# Mutating an antibody Fv against the chromophore lyase CpcT

The target was the chromophore lyase CpcT/CpeT of Paulinella chromatophora, or possibly one domain of it. Its site comprised strands and adjoining loops, with charged side chains interspersed among hydrophobic ones.

Target sequence: MSASLSQLVHQLSARFNNQQQAFDNPPLYAHIVVNCRPLVHLLPGSLLIEQSYAMDPLKPYRIRVLRAQTRDEKLIIFSYSLSDEQKYWGSVYEPERMLKIEEKDLQAIEGCNYIVRKKNSNFIGEVEPGCRCLVDRKGVTTYIVSKFELTNKGEMRTLDRGHNPVTHEQLWGSLGGVFEFNRTTDFSKEIPYDWIEEWKK

Starting Fv: VH: QVQLVQSGSELKKPGASVKVSCKASGYTFTTYDMNWVRQAPGQGLEWMGWINPRTGDTTYAQGFTGRFVFSLDTSVSTAYLQISSLKAEDTAVYYCAREWFSGYEDFDYWGQGTLVTVSS VL: DIQLTQSPSFLSASVGDRVTITCRASQGIDYYLAWYQQKPGKAPKLLIYYASTLQSGVPSRFSGSGSGTEFTLTISSLQPEDFATYYCQQYNNWPTFGGGTKVEIK

Modelled complex:
């Protein structure tokens, strides 16, 4: 289990880009950049994630702190929002700004953790069951159905959809397609050795 | 708009072969694994295995490692199930079913089923 | 293989009834359980996955619950179109299906 946690954090620690998919399908898929980078001064497994349109990389539409851990022999990615998110936009490109994020700035997002399984060499993560991950989008509250796959070849696939909490009708997100990302920058060498040693205990 | 359309019913004699097709539309064929599920008359559902359309890799459930062959033609977004040396006990409806990502998932879209009848 | 035992195998009910079907796994499967509805001559239709997440387009009278080894499908107010056979399926490992529960008109 500790080897799988280390591998998960290594595979998450990257910049991902769906350029091939976006350029081949411009009206169907936005061009997205996902940066996921170790917060080396915080608790082991902490990552800053910024998701942006490629033309606006310093104005992410989502910024979160993730924390990958083992709980009861399961891989869990805990999700945190940042107090005053806009203050930290673009920090994923500026390590000195990332160092200013403190544990007190993190607020756990109830119901938005990912349960992760390792399948062969791939990781499959899915938001907690129970339809409890609530997000307001364009004035409407939705619950998120969210799933990702990471391969050992640097591929990432994601599916995100928002649903009405009462009717369960899909209100936004893909109707049938997944976003397909390739690894474009590797941040895994930034993972502190102390984290790896802590996971061995 | 996701659709899986299977080839029509087949009536075969023991010892023959059959090839069932499953044509996919409304999604990127290579993104999802294709599964085959069998249902004998009056019986429940039985998973037969899957094929990965990106790699061609296959996995066959126990009991399906011989006469049953999965294949693909990605140029026409079609999966195939071939059954050789047909036996009477192969009489069943055969479904293709799509699963999310890589293996061991729920099946969100199903083909309409293909009845294969094997009788002498 | 992970075996799934559904109960009851058969159930008679009237329109408007609350119906509960159970699925028990031979070992822990966390939340990796799906429910399907199948009408005669038709392919199965996914209703619920991840134990409790409703598939798009499925009426909210359907709900799922459970984790580990014990799971339930509930239909809060049975409708005429709900008379069918229901299957659970686990996907914690190689997929296996329960034996089915036929819901018939009383």
């Amino acid at each position: 289990m500790s080897a799988s946690l280390s591998q998960l954090v290594h595979q998450l620690s990257a910049r991902f880009n769906n350029q091939q998919q976006a350029f081949d399908n411009p009206p169907l898929y936005a061009h997205i950049v996902v940066n996921c980078r170790p917060l080396v001064h915080l608790l082991p497994g902490s990552l800053l994630i910024e998701q942006s349109y490629a033309m606006d990389p310093l104005k992410p539409y989502r910024i979160r702190v993730l924390r990958a851990q083992t709980r009861d022999e399961k891989l869990i990615i805990f999700s945190y929002s940042l107090s005053d998110e806009q203050k930290y936009w673009g920090s994923v490109y500026e390590p000195e700004r990332m160092l200013k994020i403190e544990e007190k700035d993190l607020q756990a997002i109830e119901g938005c953790n990912y349960i992760v399984r390792k399948k062969n060499s791939n990781f499959i993560g899915e938001v907690e069951p129970g339809c409890r991950c609530l997000v307001d989008r364009k004035g409407v509250t939705t619950y998120i159905v969210s799933k990702f796959e990471l391969t050992n070849k640097g591929e990432m696939r994601t599916l995100d959809r928002g649903h009405n909490p009462v009717t369960h009708e899909q209100l936004w997100g893909s109707l049938g397609g997944v976003f397909e990302f390739n690894r474009t920058t590797d941040f895994s060498k930034e993972i502190p050795y102390d984290w790896i040693e802590e996971w061995k205990k | 708009q996701v659709q899986l359309v299977q080839s029509g019913s087949e009536l075969k004699k023991p010892g023959a072969s059959v090839k069932v097709s499953c044509k996919a539309s409304g999604y990127t064929f290579t993104t999802y694994d294709m599964n085959w599920v069998r249902q004998a008359p009056g019986q429940g559902l039985e998973w037969m295995g899957w094929i990965n359309p990106r790699t061609g890799d296959t996995t066959y459930a126990q009991g399906f490692t011989g006469r049953f062959v999965f294949s693909l033609d990605t140029s026409v977004s079609t999966a195939y199930l071939q059954i050789s040396s047909l036996k009477a006990e192969d009489t069943a409806v055969y479904y293709c079913a799509r699963e999310w990502f890589s293996g061991y998932e729920d099946f969100d879209y199903w083909g309409q089923g293909t009845l294969v009848t094997v009788s002498s | 293989d992970i075996q799934l035992t559904q109960s009851p195998s058969f159930l008679s009910a009237s329109v408007g009834d609350r119906v509960t079907i159970t699925c028990r796994a031979s070992q822990g499967i966390d939340y990796y359980l799906a429910w399907y509805q199948q009408k005669p001559g038709k392919a199965p239709k996914l209703l619920i996955y991840y134990a409790s997440t409703l598939q798009s387009g499925v009426p909210s009278r359907f709900s799922g619950s459970g984790s580990g080894t014990e799971f339930t499908l509930t239909i809060s107010s049975l409708q005429p179109e709900d008379f069918a056979t229901y299957y659970c399926q686990q996907y914690n490992n190689w997929p296996t299906f329960g034996g089915g529960t036929k819901v018939e008109i009383k």

Numbering runs sequentially along each chain, without an antibody scheme. Every structure and binding effect described here was computed, not measured. Each round mutated the best design so far, the incumbent.

## Round 1: heavy-chain p.Gly103Tyr + light-chain p.Tyr31Ile

This pair ranked far below the starting design, which stayed. The backbone of heavy-chain Gly103 had hydrogen-bonded to target Lys119, and light-chain Tyr31 had rested on target Pro129. The mutant could not be placed reliably. A ring replacing glycine may have crowded the loop, but neither mutation was tested alone.

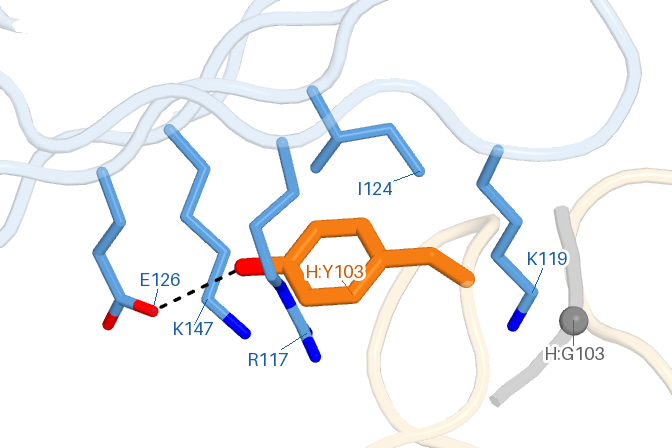
Heavy-chain p.Gly103Tyr is shown with the old residue gray, the new one orange, and target residues including Arg117, Lys119 and Ile124 blue. In every panel, a dashed line is a polar contact in that particular model; a bond that most other predictions lack is treated as absent in the text.

## Round 2: light-chain p.Tyr49Lys + p.Tyr50Met

Predicted binding was far weaker, and both mutations were dropped. Light-chain Tyr50 had covered target Glu126, Glu128 and Pro129 and hydrogen-bonded to the Val127 backbone, while its framework neighbour Tyr49 only grazed the target. No dependable complex emerged, plausibly because methionine offered neither a ring nor a hydroxyl.

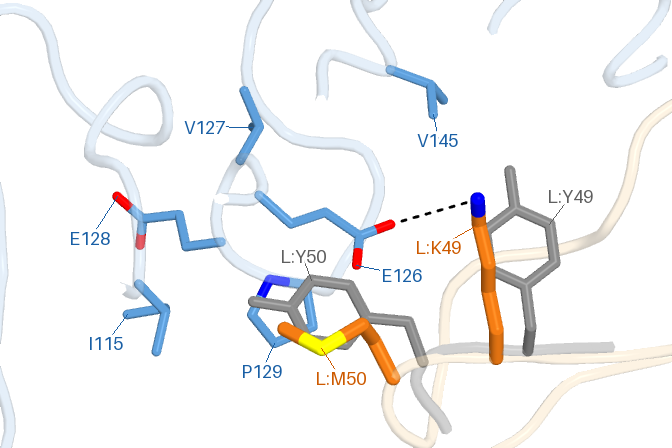
Light-chain p.Tyr49Lys + p.Tyr50Met appear beside target Glu126, Val127 and Pro129.

## Round 3: heavy-chain p.Thr31Ser + light-chain p.Thr53Ile

The variant ranked lower and was discarded. Heavy-chain Ser31 in CDR-H1 kept the hydrogen bonds to target Arg157 and Glu180 but, lacking threonine's methyl, lost the packing against Val178. Light-chain Ile53 in CDR-L2 settled against target Val145 without evident benefit.

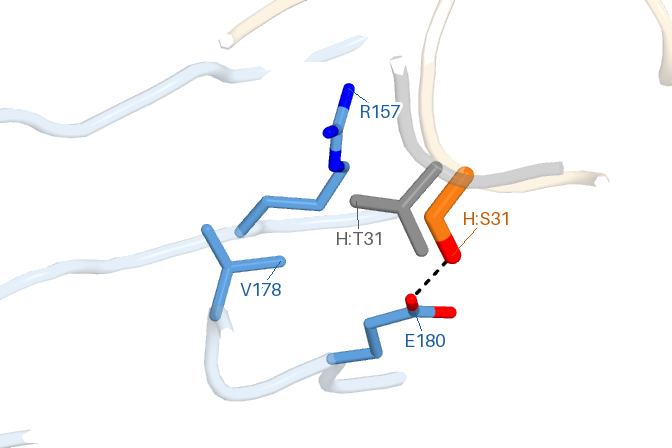
Heavy-chain p.Thr31Ser is drawn with target Arg157, Val178 and Glu180.

## Round 4: heavy-chain p.Thr31Ser + light-chain p.Thr53Asn

Predicted binding improved slightly, making this the incumbent. Heavy-chain Ser31 behaved as before, while light-chain Asn53 brushed target Pro129, Gly130 and Cys131. Only that light-chain position differed from round 3, so asparagine outranked isoleucine, perhaps because a small polar group suited the loop's edge.

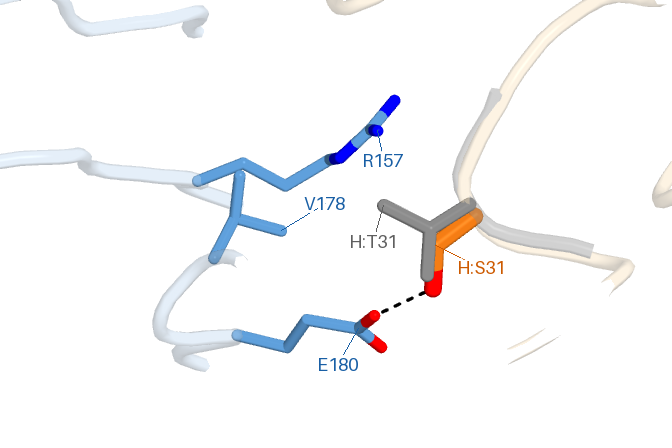
Target Arg157, Val178 and Glu180 accompany heavy-chain p.Thr31Ser.

## Round 5: heavy-chain p.Ser102Thr + light-chain p.Asn53Thr

The design ranked slightly lower and was not kept. Heavy-chain Ser102 had hydrogen-bonded to target Glu149; threonine lost that bond, possibly because branching turned its hydroxyl away. Light-chain Thr53 only skimmed target Val145.

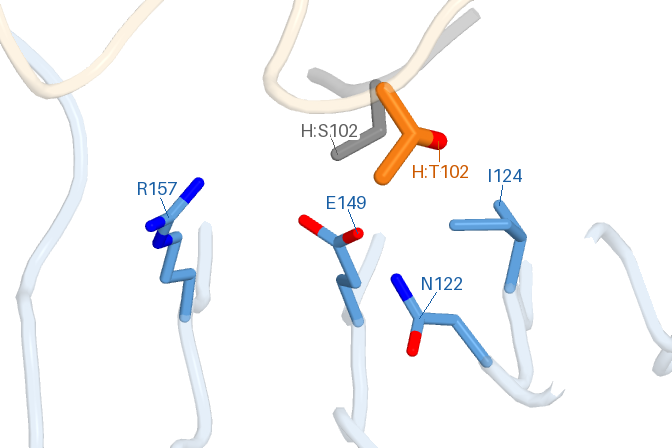
Heavy-chain p.Ser102Thr appears with target Asn122, Ile124 and Glu149.

## Round 6: light-chain p.Asn53Thr + p.Asn93Asp

Predicted binding was essentially unchanged, and the incumbent stayed. Light-chain Thr53 leaned on target Cys131, while light-chain position 93 made no lasting contact in either form. Threonine and asparagine thus seemed nearly interchangeable at light-chain position 53.

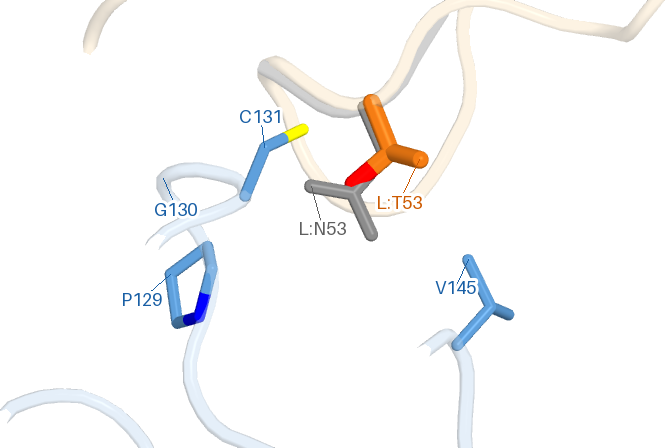
Light-chain p.Asn53Thr is shown near target Pro129, Gly130 and Cys131.

## Round 7: heavy-chain p.Arg54His + p.Glu105Asp + light-chain p.Tyr50Lys

This combination was predicted to bind worse and was set aside. Heavy-chain His54 traded a salt bridge with target Glu155 for a hydrogen bond to Glu180. The shorter heavy-chain Asp105 retained target Lys147 but lost Arg117 and sat near the like-charged Glu126. Although light-chain Lys50 paired with target Glu126, the Fv shifted and heavy-chain Ser31 lost its hydrogen bonds.

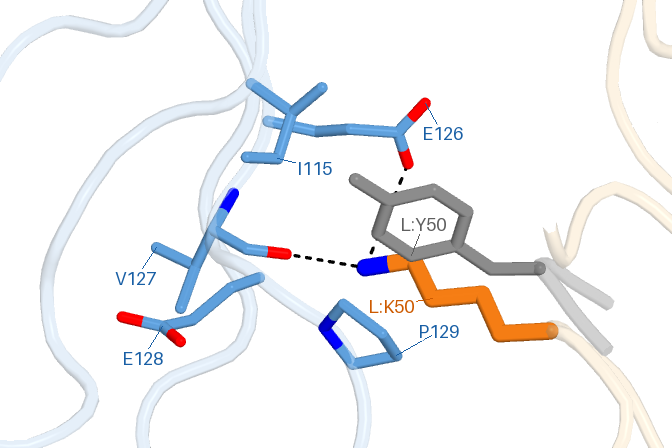
Light-chain p.Tyr50Lys is drawn beside target Glu126, Val127 and Pro129.

## Round 8: heavy-chain p.Trp100Asp + p.Phe101Trp + light-chain p.Asn53Thr

Predicted binding was greatly reduced, leaving the incumbent in place. In CDR-H3, heavy-chain Trp100 had lain against target Lys147 and Leu159, and heavy-chain Phe101 against target Phe148 and Arg157. The mutant had no trustworthy placement; putting a carboxylate where a ring had met hydrophobic surface was a likely cause.

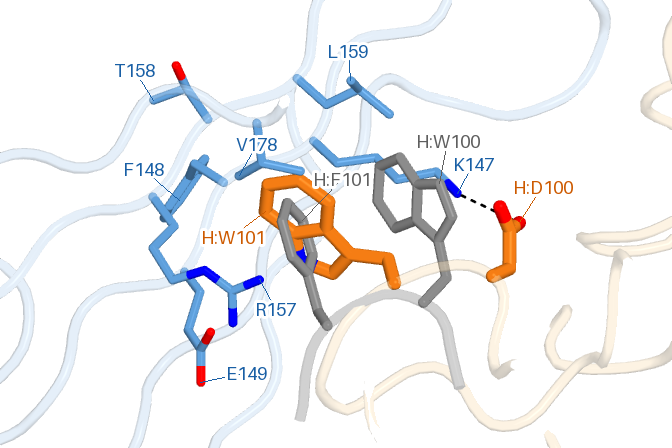
Heavy-chain p.Trp100Asp + p.Phe101Trp appear with target Lys147, Phe148, Arg157 and Leu159.

## Round 9: light-chain p.Asp30Glu + p.Tyr32Asp + p.Tyr50Arg + p.Tyr91Glu

These mutations ranked far lower and were abandoned. Light-chain Asp30 had paired with target Lys74, light-chain Tyr32 and the Tyr91 backbone had held target Arg117, and light-chain Tyr50 had covered target Pro129. No convincing complex was modelled. Exchanging rings for charges probably removed needed packing, though the individual effects could not be separated.

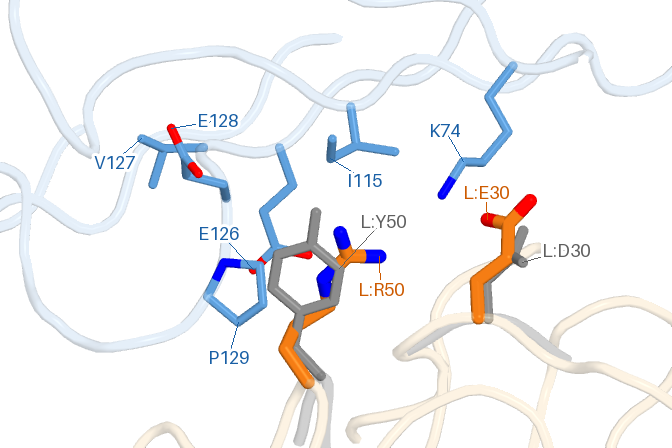
Light-chain p.Asp30Glu + p.Tyr50Arg are shown with target Lys74, Glu126 and Pro129.

## Round 10: heavy-chain p.Glu99Gly + p.Trp100Phe + p.Phe101Trp + light-chain p.Asn53Thr

Predicted binding was far stronger, and the whole set was carried forward. The Fv shifted: heavy-chain Phe100 kept target Lys147 and Leu159, added Arg157 and Val178, and hydrogen-bonded to Arg157 through its backbone. Heavy-chain Trp101 lay across target Ile124, Gly125, Glu126 and Lys147, and light-chain Thr53 met target Cys131. Salt bridges to target Glu155 and Arg117 were lost. Heavy-chain Gly99 made no steady contact, but its flexibility may have let the rings reseat.

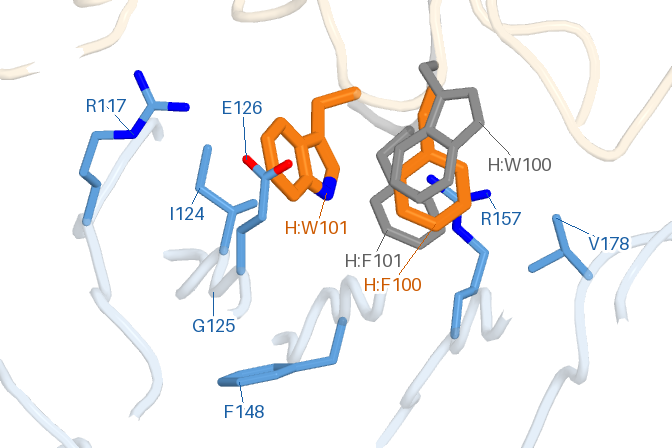
Heavy-chain p.Trp100Phe + p.Phe101Trp appear among target Ile124, Glu126, Arg157 and Val178.

## Round 11: heavy-chain p.Asp106Glu + light-chain p.Tyr31Trp + p.Thr53Arg

The variant ranked about level with the incumbent and did not replace it. Heavy-chain Glu106 and light-chain Arg53 formed salt bridges with target Lys147 and Glu126, respectively, and light-chain Trp31 spanned target Lys74 and Pro129. Losses elsewhere, including the backbone bond from heavy-chain Phe100 to target Arg157, may have cancelled these gains.

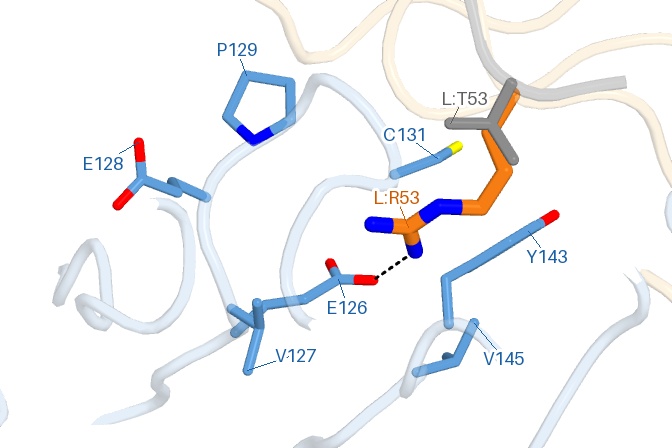
Light-chain p.Thr53Arg is drawn with target Glu126, Cys131 and Val145.

## Round 12: heavy-chain p.Gly99Glu + p.Asp106Ala

This pair was predicted to bind far worse and was rejected. Neither new residue engaged the target, and heavy-chain Asp106 had only grazed target Lys147. Yet the Fv moved, and heavy-chain Phe100 and Arg54 stopped packing against target Arg157. Either mutation could have acted indirectly by reshaping CDR-H3.

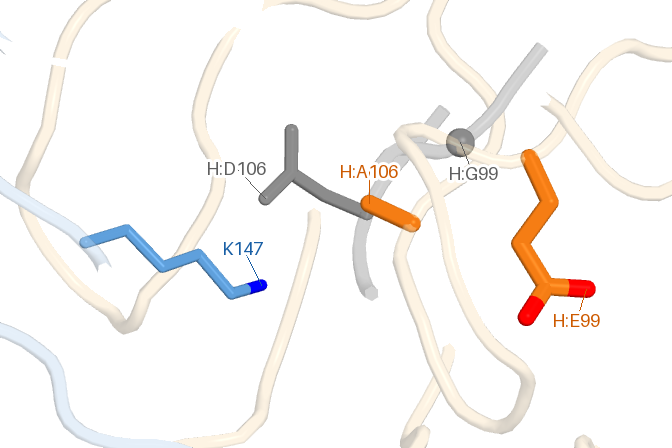
Heavy-chain p.Gly99Glu + p.Asp106Ala are shown with target Lys147.

## Round 13: heavy-chain p.Trp101Tyr + p.Glu105Tyr + light-chain p.Thr53Arg + p.Asn92Asp + p.Trp94Leu

The design ranked far lower, so the incumbent stood. Heavy-chain Tyr101 lay on target Glu149 and Arg157, while heavy-chain Phe100 lost its hold on that arginine. Heavy-chain Tyr105 replaced a salt bridge to target Lys147 with packing. Light-chain Arg53 paired with target Glu126, light-chain Asp92 lost a backbone bond to target Arg117, and light-chain position 94 remained without steady contact. No single cause was isolated.

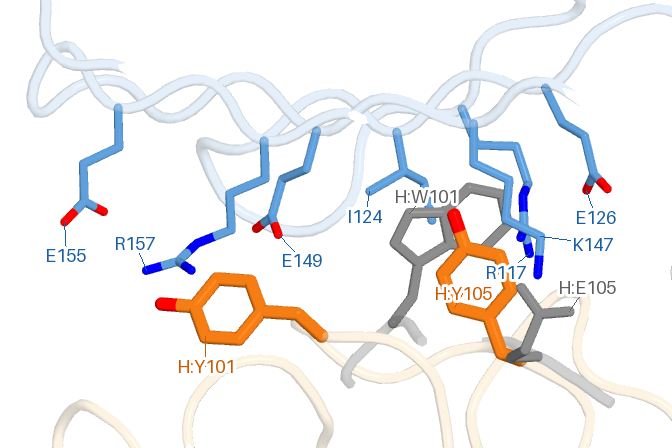
Heavy-chain p.Trp101Tyr + p.Glu105Tyr appear beside target Lys147, Glu149 and Arg157.

## Round 14: heavy-chain p.Trp101Tyr + p.Glu105Tyr + p.Asp106Glu + light-chain p.Tyr31Trp

Predicted binding improved, giving a new incumbent. Heavy-chain Tyr101 hydrogen-bonded to target Asn120 and Asn122 and rested on Ile124 and Glu149. Heavy-chain Tyr105 covered target Ile124, Glu126 and Lys147 and bonded to the Gly125 backbone. The longer heavy-chain Glu106 took over the salt bridge to target Lys147, despite nearby Glu126, and light-chain Trp31 stayed on target Pro129.

The same tyrosines had appeared in round 13, so the accompanying mutations made the difference. Keeping an acidic partner for target Lys147, or leaving CDR-L3 intact, may have mattered.

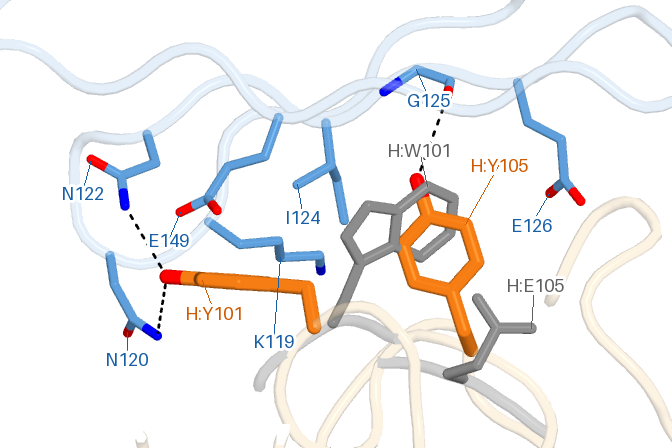
Heavy-chain p.Trp101Tyr + p.Glu105Tyr are drawn with target Asn120, Asn122, Ile124 and Gly125.

## Round 15: heavy-chain p.Tyr105Glu + p.Tyr109Ser + light-chain p.Trp31Tyr

Predicted binding weakened slightly, and the mutations were dropped. Heavy-chain Glu105 kept none of tyrosine's contacts, although heavy-chain Tyr101 picked up target Gly125 and Lys147, perhaps softening the loss. Light-chain Tyr31 still met target Pro129, and heavy-chain position 109 had no lasting contact either way.

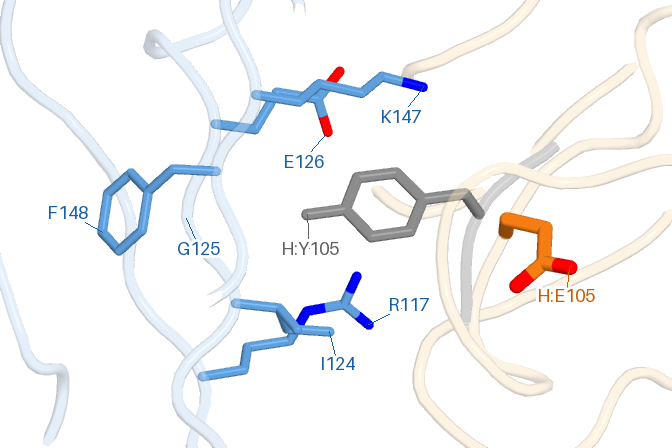
Heavy-chain p.Tyr105Glu is shown near target Ile124, Glu126 and Lys147.

## The final design

The round 14 design was best overall and ranked far above the start, with a confidently predicted interface. Relative to the start, it carried heavy-chain p.Thr31Ser + p.Glu99Gly + p.Trp100Phe + p.Phe101Tyr + p.Glu105Tyr + p.Asp106Glu + light-chain p.Tyr31Trp.

Final Fv: VH: QVQLVQSGSELKKPGASVKVSCKASGYTFTSYDMNWVRQAPGQGLEWMGWINPRTGDTTYAQGFTGRFVFSLDTSVSTAYLQISSLKAEDTAVYYCARGFYSGYYEFDYWGQGTLVTVSS VL: DIQLTQSPSFLSASVGDRVTITCRASQGIDWYLAWYQQKPGKAPKLLIYYASTLQSGVPSRFSGSGSGTEFTLTISSLQPEDFATYYCQQYNNWPTFGGGTKVEIK

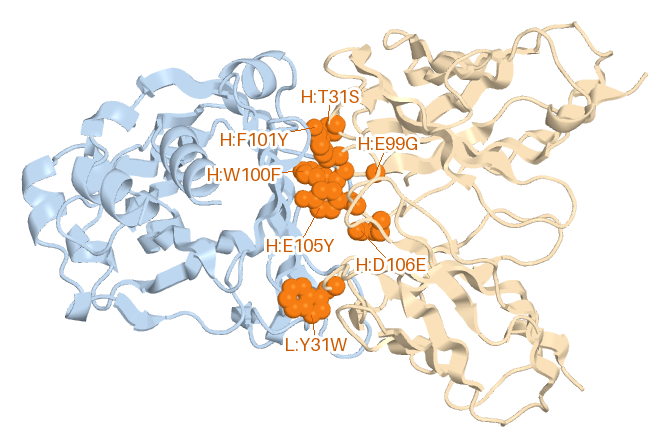
The whole final complex shows the target pale blue, the binder pale orange, and side chains differing from the start as orange spheres.

## What the target wanted

The predictions favored an aromatic CDR-H3 across the strands: heavy-chain Phe100 against target Arg157, Leu159 and Val178, and heavy-chain Tyr101 and Tyr105 around target Ile124, combining packing with hydrogen bonds. The best design supported these with glycine at heavy-chain position 99 and glutamate at 106, the latter reaching target Lys147. These preferences emerged in combinations, never singly.

On the light chain, they favored keeping Tyr50 and an aromatic residue at 31 against target Pro129, with a small polar residue at light-chain position 53. Light-chain Tyr32 and Tyr91 held target Arg117, and light-chain Asp30 paired with target Lys74.

They disfavored sets that removed the ring at heavy-chain position 100 or light-chain position 50, or put bulk at heavy-chain Gly103. New salt bridges did not reliably improve predicted binding when packing and backbone hydrogen bonds were lost elsewhere.